Reading mutations in a minibinder for a DUF721 protein

The target, a DUF721 domain-containing protein from Bacteroidales: MVRKSNTLSLGEAIKEFLDQYKHKDKINEAVIISSWSAVMGPNITKLTNDVYFKNGKLIVQLKSPTLRQELLMQRSKITEALNKHLGSNRIKGIVLR

The starting binder, 81 residues long: SKLVTREEGKEMVMSILNELAAEDSGLYDAEEKKRAVRRYYRRMRDMLRALPFEDDLREEYLRPVREAKEELLRYIKEAAQ

Predicted complex (target, then binder):
């Protein structure tokens, strides 16, 4: 028998909640990762190998040691710009590698 | 005294879970998220223990709520790695 979703048991309602929670979290993570290219622009994006988000920190691997050193001096400004773009203080800091 | 029905208990649990989801949208890291999950779990647990359910019904609700807490905590830990 096919069961309609609007007649869920508590267990089924909780499962739908958990799925939506996880889905929203994946979308938010993707938005946070994409903020790097959106804020830093195409020139720096071309010199970026990888971006990922871990435990409140945006981790960025750069192709150029010279660029990495220049951006290290501006970490606070970059973090503020990324969070302003995101509309919240989701990024606690960046790690430049 | 008047017993709480299965539907009333479900509505109360889901209302608290919806509050968790709303608060979580403002949280920034795994430790803050875990604290929120534990706080909302305690609210649901304490509410379910205080409601005048038939005994078996109370545990019928406590088990999936406890399992949801554990699943959320595991998810948050894994997402932070």
């Amino acid at each position: 028998m096919v069961r309609k979703s609007n007649t869920l048991s508590l267990g089924e309602a909780i499962k739908e909640f958990l799925d939506q929670y996880k889905h929203k979290d994946k979308i938010n993570e993707a938005v946070i990762i994409s903020s790097w290219s959106a804020v830093m622009g195409p020139n720096i994006t071309k010199l970026t190998n990888d971006v990922y988000f871990k435990n409140g920190k945006l981790i960025v691997q750069l192709k150029s040691p010279t660029l990495r050193q220049e951006l290290l001096m501006q970490r606070s400004k970059i973090t503020e710009a990324l969070n302003k773009h995101l509309g919240s203080n989701r990024i606690k800091g960046i790690v430049l590698r | 005294s008047k017993l709480v029905t299965r539907e009333e208990g479900k509505e109360m649990v889901m209302s608290i879970l919806n509050e968790l989801a709303a608060e979580d949208s403002g949280l920034y890291d795994a430790e803050e998220k875990k604290r929120a999950v534990r706080r909302y779990y305690r609210r649901m647990r304490d509410m379910l223990r205080a409601l005048p359910f038939e005994d078996d019904l109370r545990e019928e609700y406590l088990r999936p709520v406890r399992e949801a807490k554990e699943e959320l905590l595991r998810y948050i830990k894994e997402a932070a790695q």

The site runs along a helical stretch of the target, where nonpolar L10, I14, F17 and L18 lead to Y21 and the charged K22, K24 and D25. Target loops add N55, G56, R90 and K92. All structures and binding changes here are computed, and none has been checked by experiment. Each variant is built on and compared with the baseline, the best design so far.

1. Binder S25 in helix 1 grazes target R90, loop residue Y28 rests against target N89 and R90, and A68 in helix 3 grazes target I14 and L18. Does S25→Q/Y28→V/A68→S improve predicted binding? Result: Yes, and this becomes the baseline. Q25 reaches target K24 and makes a backbone hydrogen bond to R90, V28 meets target R90 and K92, and S68 stays marginal. A better fit around R90 may explain the gain, though no mutation is isolated.

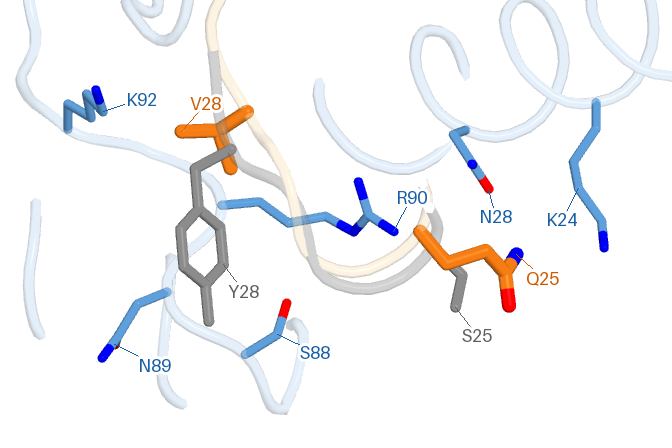
Binder Y28→V/S25→Q near target K24, N89, R90 and K92, with old side chains gray, new ones orange and target residues blue. Only one of the repeated predictions is pictured each time, with dashes for its possible hydrogen bonds; only those that persist from model to model count as bonds in the text.

2. Binder V13 in helix 1 touches target L10. If the baseline acquires V13→I, which way does predicted binding move? Result: Probably nowhere, so the baseline stays. I13 keeps the same partner, suggesting that the extra carbon adds little. Elsewhere, binder V28 reaches target G56, while binder D29 loses its salt bridge to target K92.

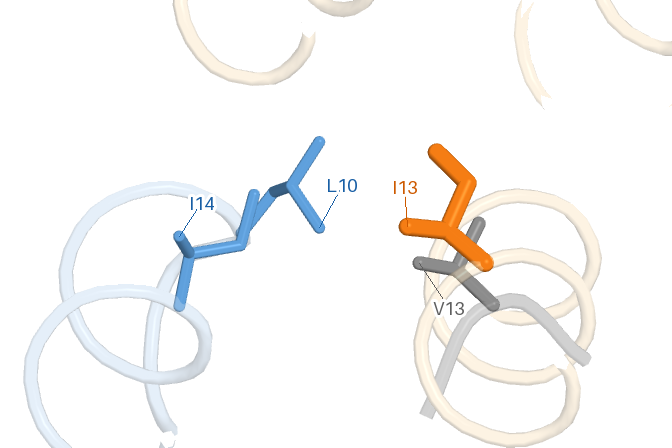
Binder V13→I beside target L10 and I14.

3. In helix 1, binder E7 brushes target N6 and V13 touches target L10. Any predicted binding penalty from E7→Y/V13→Y? Result: Yes, a large one, and the variant cannot be placed reliably on the target. Tyrosine may be too bulky beside target L10, but the mutation at binder position 7 could also be responsible.

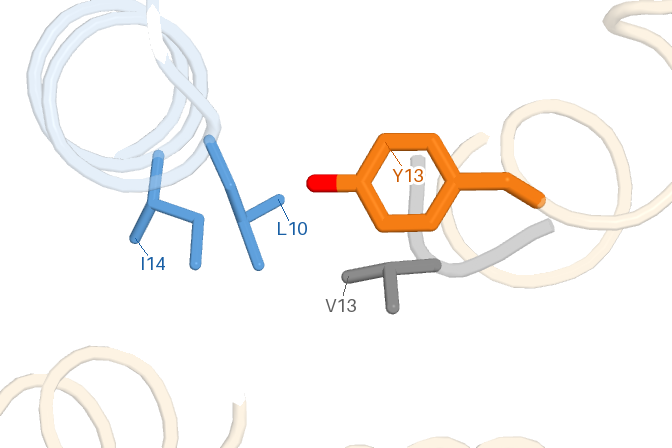
Binder V13→Y overlaid on the baseline's pose, with target L10 and I14.

4. In helix 1, binder K10 hydrogen-bonds to the backbone of target L8 and touches L10, while M14 touches target A13. Binder K33 in helix 2 grazes target Y21 and D25. Say we engineer in K10→E/M14→A/K33→R: predicted gain, loss, or no real change? Result: Loss. R33 gains a hydrogen bond to target Y21 and a salt bridge to D25, but A14 loses steady contact and E10 drops the L8 bond. That bond may matter, since glutamate cannot donate to a backbone carbonyl as lysine can.

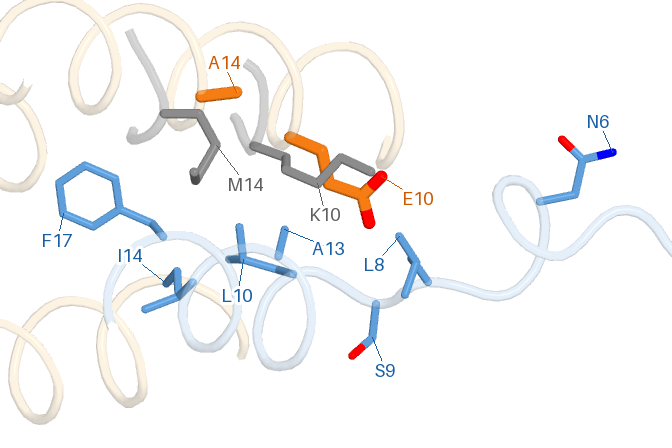
Binder K10→E/M14→A near target L8, L10 and A13.

5. Binder L17 in helix 1 meets target F17, loop residue V28 meets target R90 and K92, and L72 in helix 3 meets target L18 and Y21. Is predicted binding better after L17→M/V28→L/L72→Q, or not? Result: Not. It is far worse, with no dependable bound structure. Polar glutamine plausibly suits the oily patch at target L18 and Y21 poorly, although the other mutations may contribute.

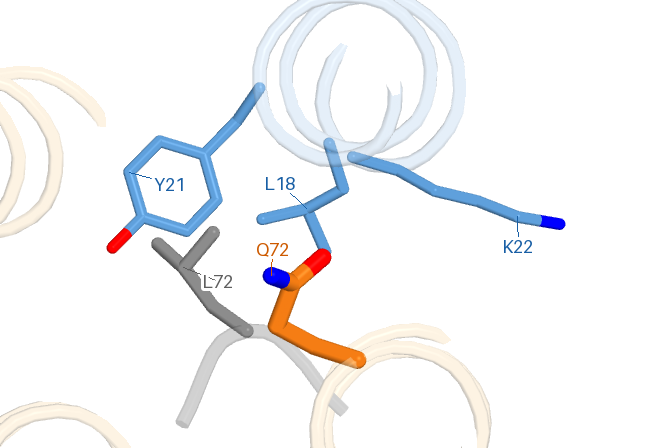
Binder L72→Q with target L18, Y21 and K22.

6. Binder L17 lies against target F17, L72 lies against target L18 and Y21, and the terminal Q81 makes a backbone hydrogen bond to target K54. Does L17→I/L72→I/Q81→M improve predicted binding? Result: No, it makes it worse. I17 adds target I14, I72 adds target F17 and M81 keeps the bond, though binder A21 leaves target F17. The contacts do not readily explain the loss; isoleucine's branching near the backbone may suit these helices less well.

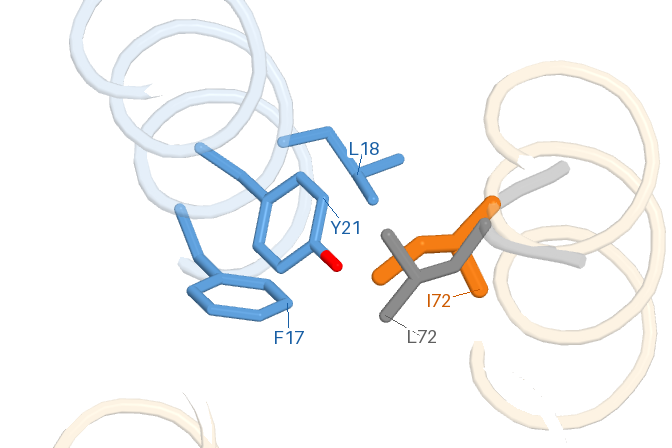
Binder L72→I beside target F17, L18 and Y21.

7. Binder D24 in helix 1 touches and hydrogen-bonds to target Y21, K33 in helix 2 grazes target Y21 and D25, and A79 in helix 3 makes a backbone hydrogen bond to target K54. With D24→V/K33→P/A79→G, which way does predicted binding move? Result: Sharply downward, and the binder's placement becomes uncertain. Proline and glycine both tend to destabilize helices, so the fold itself may suffer.

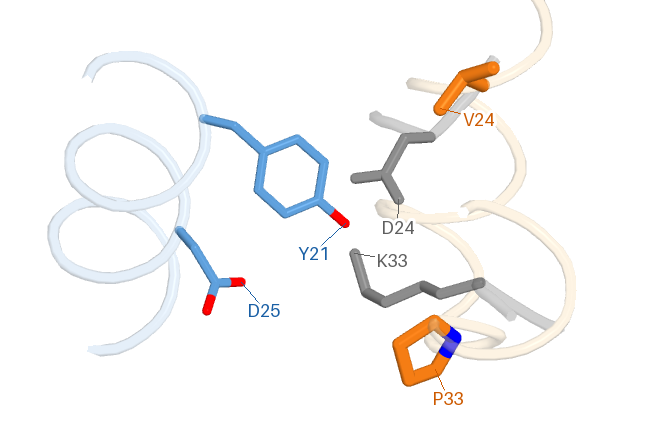
Binder D24→V/K33→P overlaid on the baseline's pose, with target Y21 and D25.

8. Binder loop residue D29 forms a salt bridge with target K92, L72 touches target L18 and Y21, and A79 has its backbone bond to target K54. Any predicted penalty from D29→A/L72→V/A79→I? Result: Yes, a heavy one, with no trustworthy complex. Alanine removes a charge, and valine may be too short to fill leucine's place, but the effects cannot be separated.

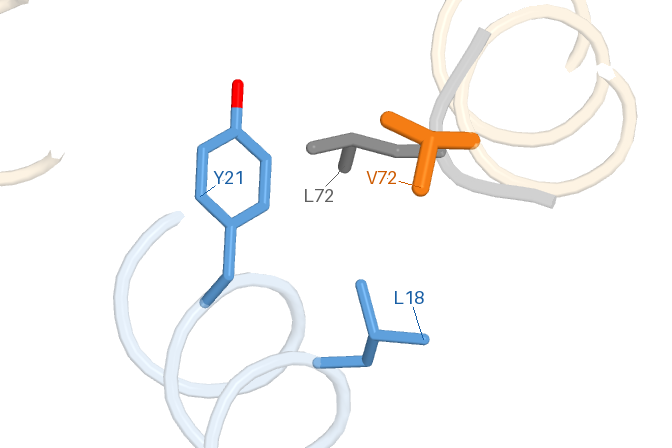
Binder L72→V overlaid on the baseline's pose, with target L18 and Y21.

9. In helix 1, binder K10 bonds to the backbone of target L8, K10 and V13 touch target L10, and Q25 contacts target K24 and R90. Say we introduce K10→E/V13→H/Q25→D: predicted gain, loss, or no real change? Result: Loss. E10 and H13 still touch target L10, and D25 forms a salt bridge with target K24, but the hydrogen bonds to target L8 and R90 disappear. Sharing K10→E with variant 4 strengthens the suspicion that the lysine matters.

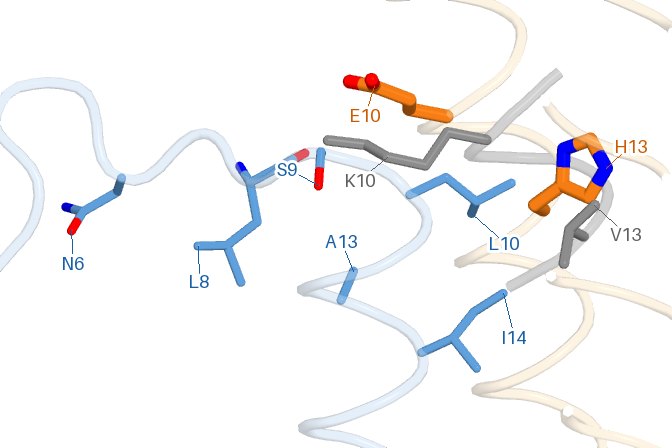
Binder K10→E/V13→H near target L8, L10 and I14.

10. In helix 1, binder A21 touches target F17, and D24 touches and hydrogen-bonds to target Y21. Is predicted binding better after A21→M/D24→S, or not? Result: Better, yes, and both mutations enter the baseline. M21 spans target F17, Q20, Y21 and K24, while S24 touches Y21 without the hydrogen bond. Binder L20, Q25 and V28 also gain target F17, N28 and G56, respectively. Flexible methionine probably fills space that alanine leaves empty, though serine may share the credit.

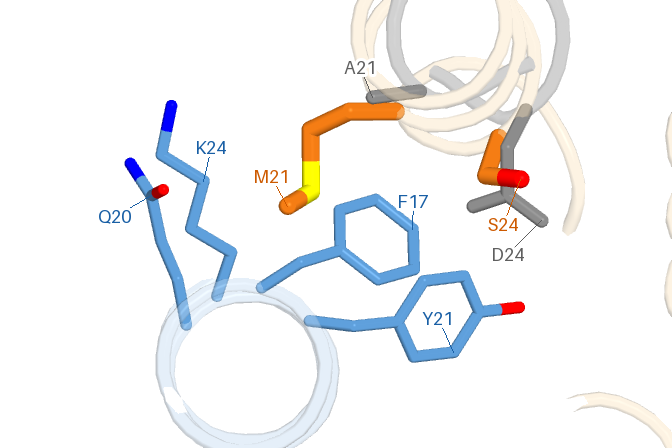
Binder A21→M/D24→S with target F17, Q20, Y21 and K24.

11. Binder R6 in helix 1 has no lasting target contact, and V65 in helix 3 only skims target I14. Does R6→E/V65→L improve predicted binding? Result: No, it is roughly neutral, and neither is kept. E6 stays clear of the target and L65 still only skims I14, so both positions appear peripheral.

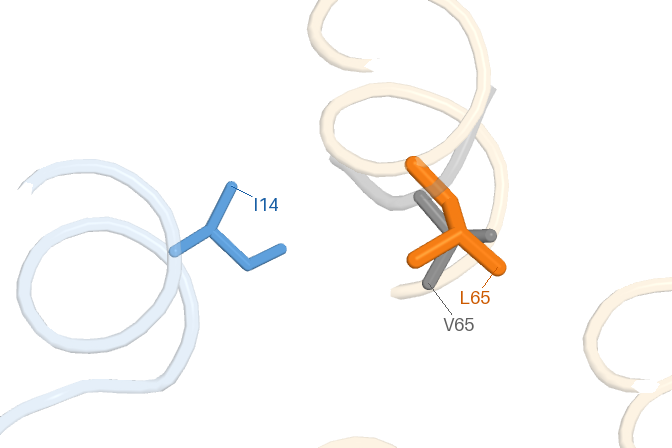
Binder V65→L near target I14.

12. Binder M14 in helix 1 rests against target A13. If the baseline acquires M14→A alone, which way does predicted binding move? Result: It most likely stays flat, and M14 is retained. A14 loses the contact, while binder P64 gains target L10 and binder L72 gains target F17, perhaps compensating. This makes M14→A a less likely cause of the loss in variant 4.

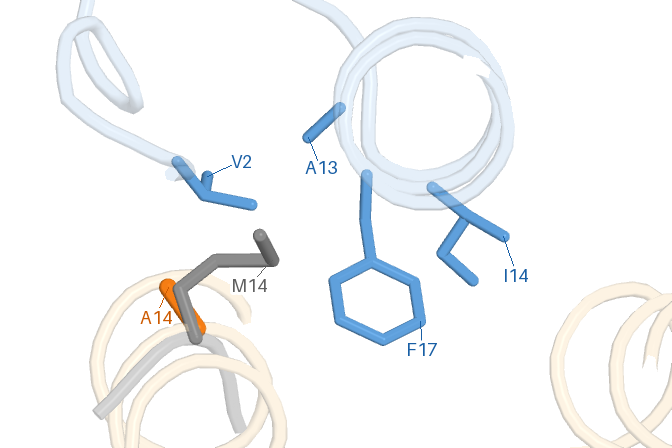
Binder M14→A near target A13, I14 and F17.

13. The backbone of binder A30 in helix 2 hydrogen-bonds to target N55. Any predicted penalty from A30→S? Result: None, and no bonus either, so A30 stays. Serine adds a side-chain hydrogen bond to target N55, which may merely replace bonds to water.

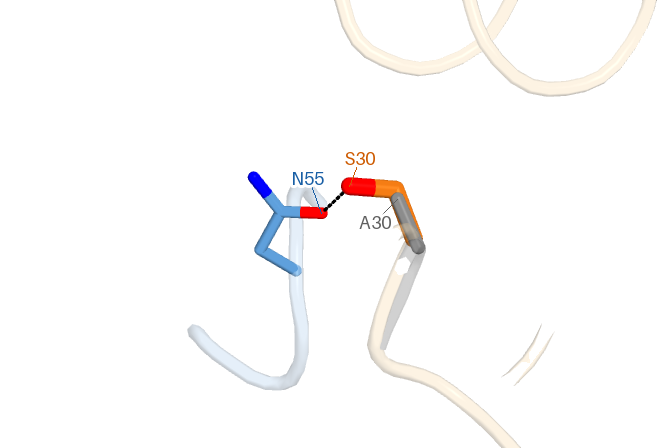
Binder A30→S beside target N55.

14. Binder S68 in helix 3 now sits against target L18. Say we revert it with S68→A: predicted gain, loss, or no real change? Result: No real change, and S68 remains. Alanine makes the same contact, so the hydroxyl seems dispensable. The gain in variant 1 therefore more likely comes from binder position 25, 28 or both.

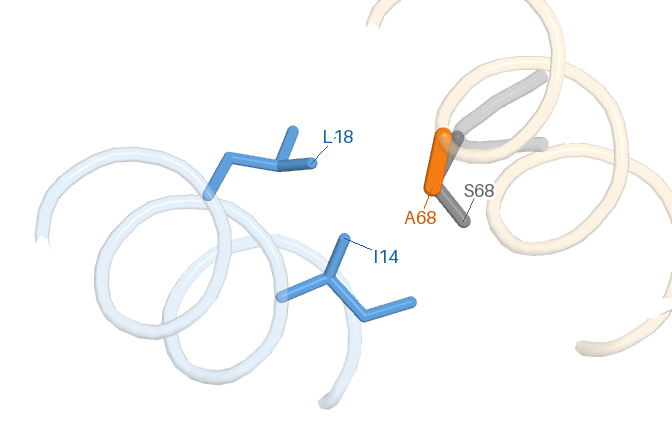
Binder S68→A near target I14 and L18.

15. In this baseline, binder loop residue D29 only brushes target N55. Is predicted binding better after D29→E, or not? Result: Better, yes, and E29 is carried forward. Glutamate keeps the charge with a longer reach, yet only brushes target N55 and G56, and binder Q81 loses its backbone bond to target K54. The contacts leave this gain unexplained.

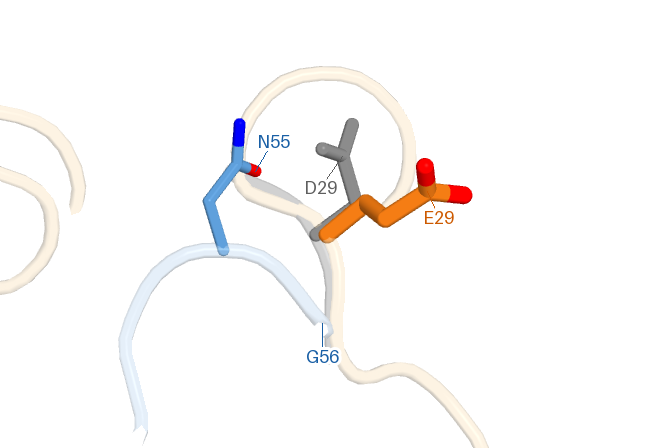
Binder D29→E near target N55 and G56.

16. Binder E7 in helix 1 grazes target N6, and A79 in helix 3 now just grazes target K54. Does E7→N/A79→H improve predicted binding? Result: No, it makes it worse. N7 still grazes target N6, and H79 gains a hydrogen bond to the target's E29. These contacts do not account for the loss, though both new residues favor helices less than the old ones.

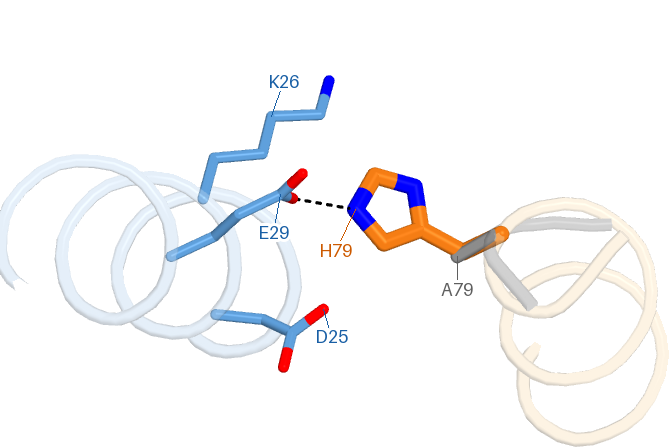
Binder A79→H with target D25, K26 and E29.

17. Binder loop residue E29 brushes target N55 and G56, and the backbone of binder A30 bonds to N55. With E29→V/A30→S, which way does predicted binding move? Result: Steeply downward, with no reliable placement. A30→S alone is neutral on the previous baseline, so suspicion falls on valine. The binder's loop may need an acidic or polar residue here, which also fits variant 8.

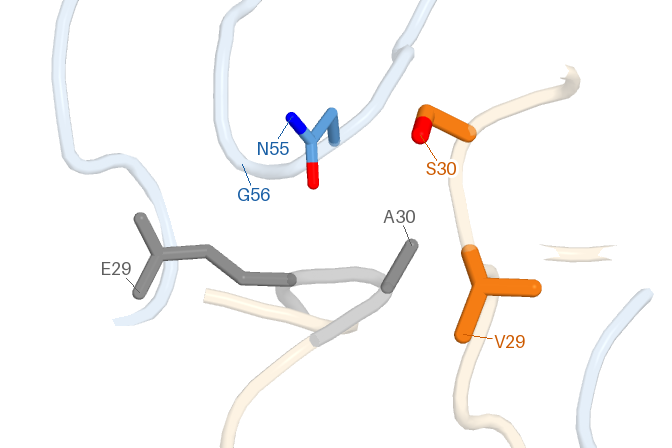
Binder E29→V/A30→S overlaid on the baseline's pose, with target N55 and G56.

The best design is variant 15, carrying A21→M/D24→S/S25→Q/Y28→V/D29→E/A68→S. It has a confidently modelled interface and is predicted to bind far better than the start.

Its sequence: SKLVTREEGKEMVMSILNELMAESQGLVEAEEKKRAVRRYYRRMRDMLRALPFEDDLREEYLRPVRESKEELLRYIKEAAQ

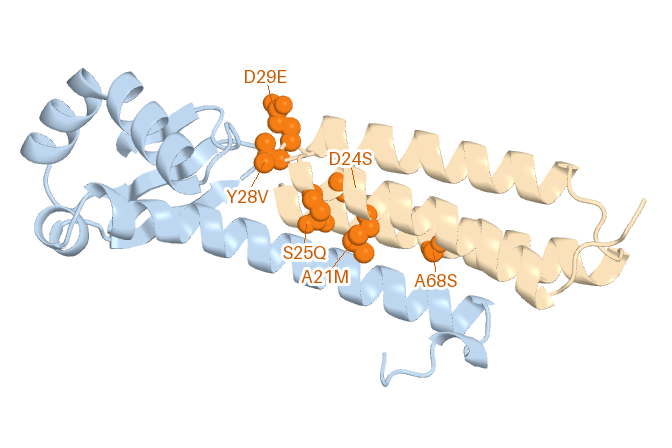
The final complex, with the target pale blue, the binder pale orange and side chains that differ from the start as orange spheres.

The predictions favor nonpolar cover for the target's helical face: binder valine or isoleucine at 13 against target L10, leucines at 17 and 20 against F17, methionine at 21 reaching from F17 to K24, and leucine at 72 against L18 and Y21. Binder Y75, never varied, covers target Y21, K22 and D25. Around this core, they favor binder lysine at 10 for the target's L8 backbone, serine at 24, glutamine at 25, compact valine at 28 against the target's loops, and glutamate at 29. Binder E71 and K33 pair with the opposite charges of target K22 and D25, while binder positions 6, 14, 30, 65 and 68 tolerate the changes tried.

The predictions disfavor variants with glutamate at binder position 10, a ring at 13, a nonpolar residue at 29, replacements for L72 or A79, or helix-breaking residues, although all of these come in combinations that leave individual blame uncertain. An added hydrogen bond or salt bridge does not by itself promise better predicted binding.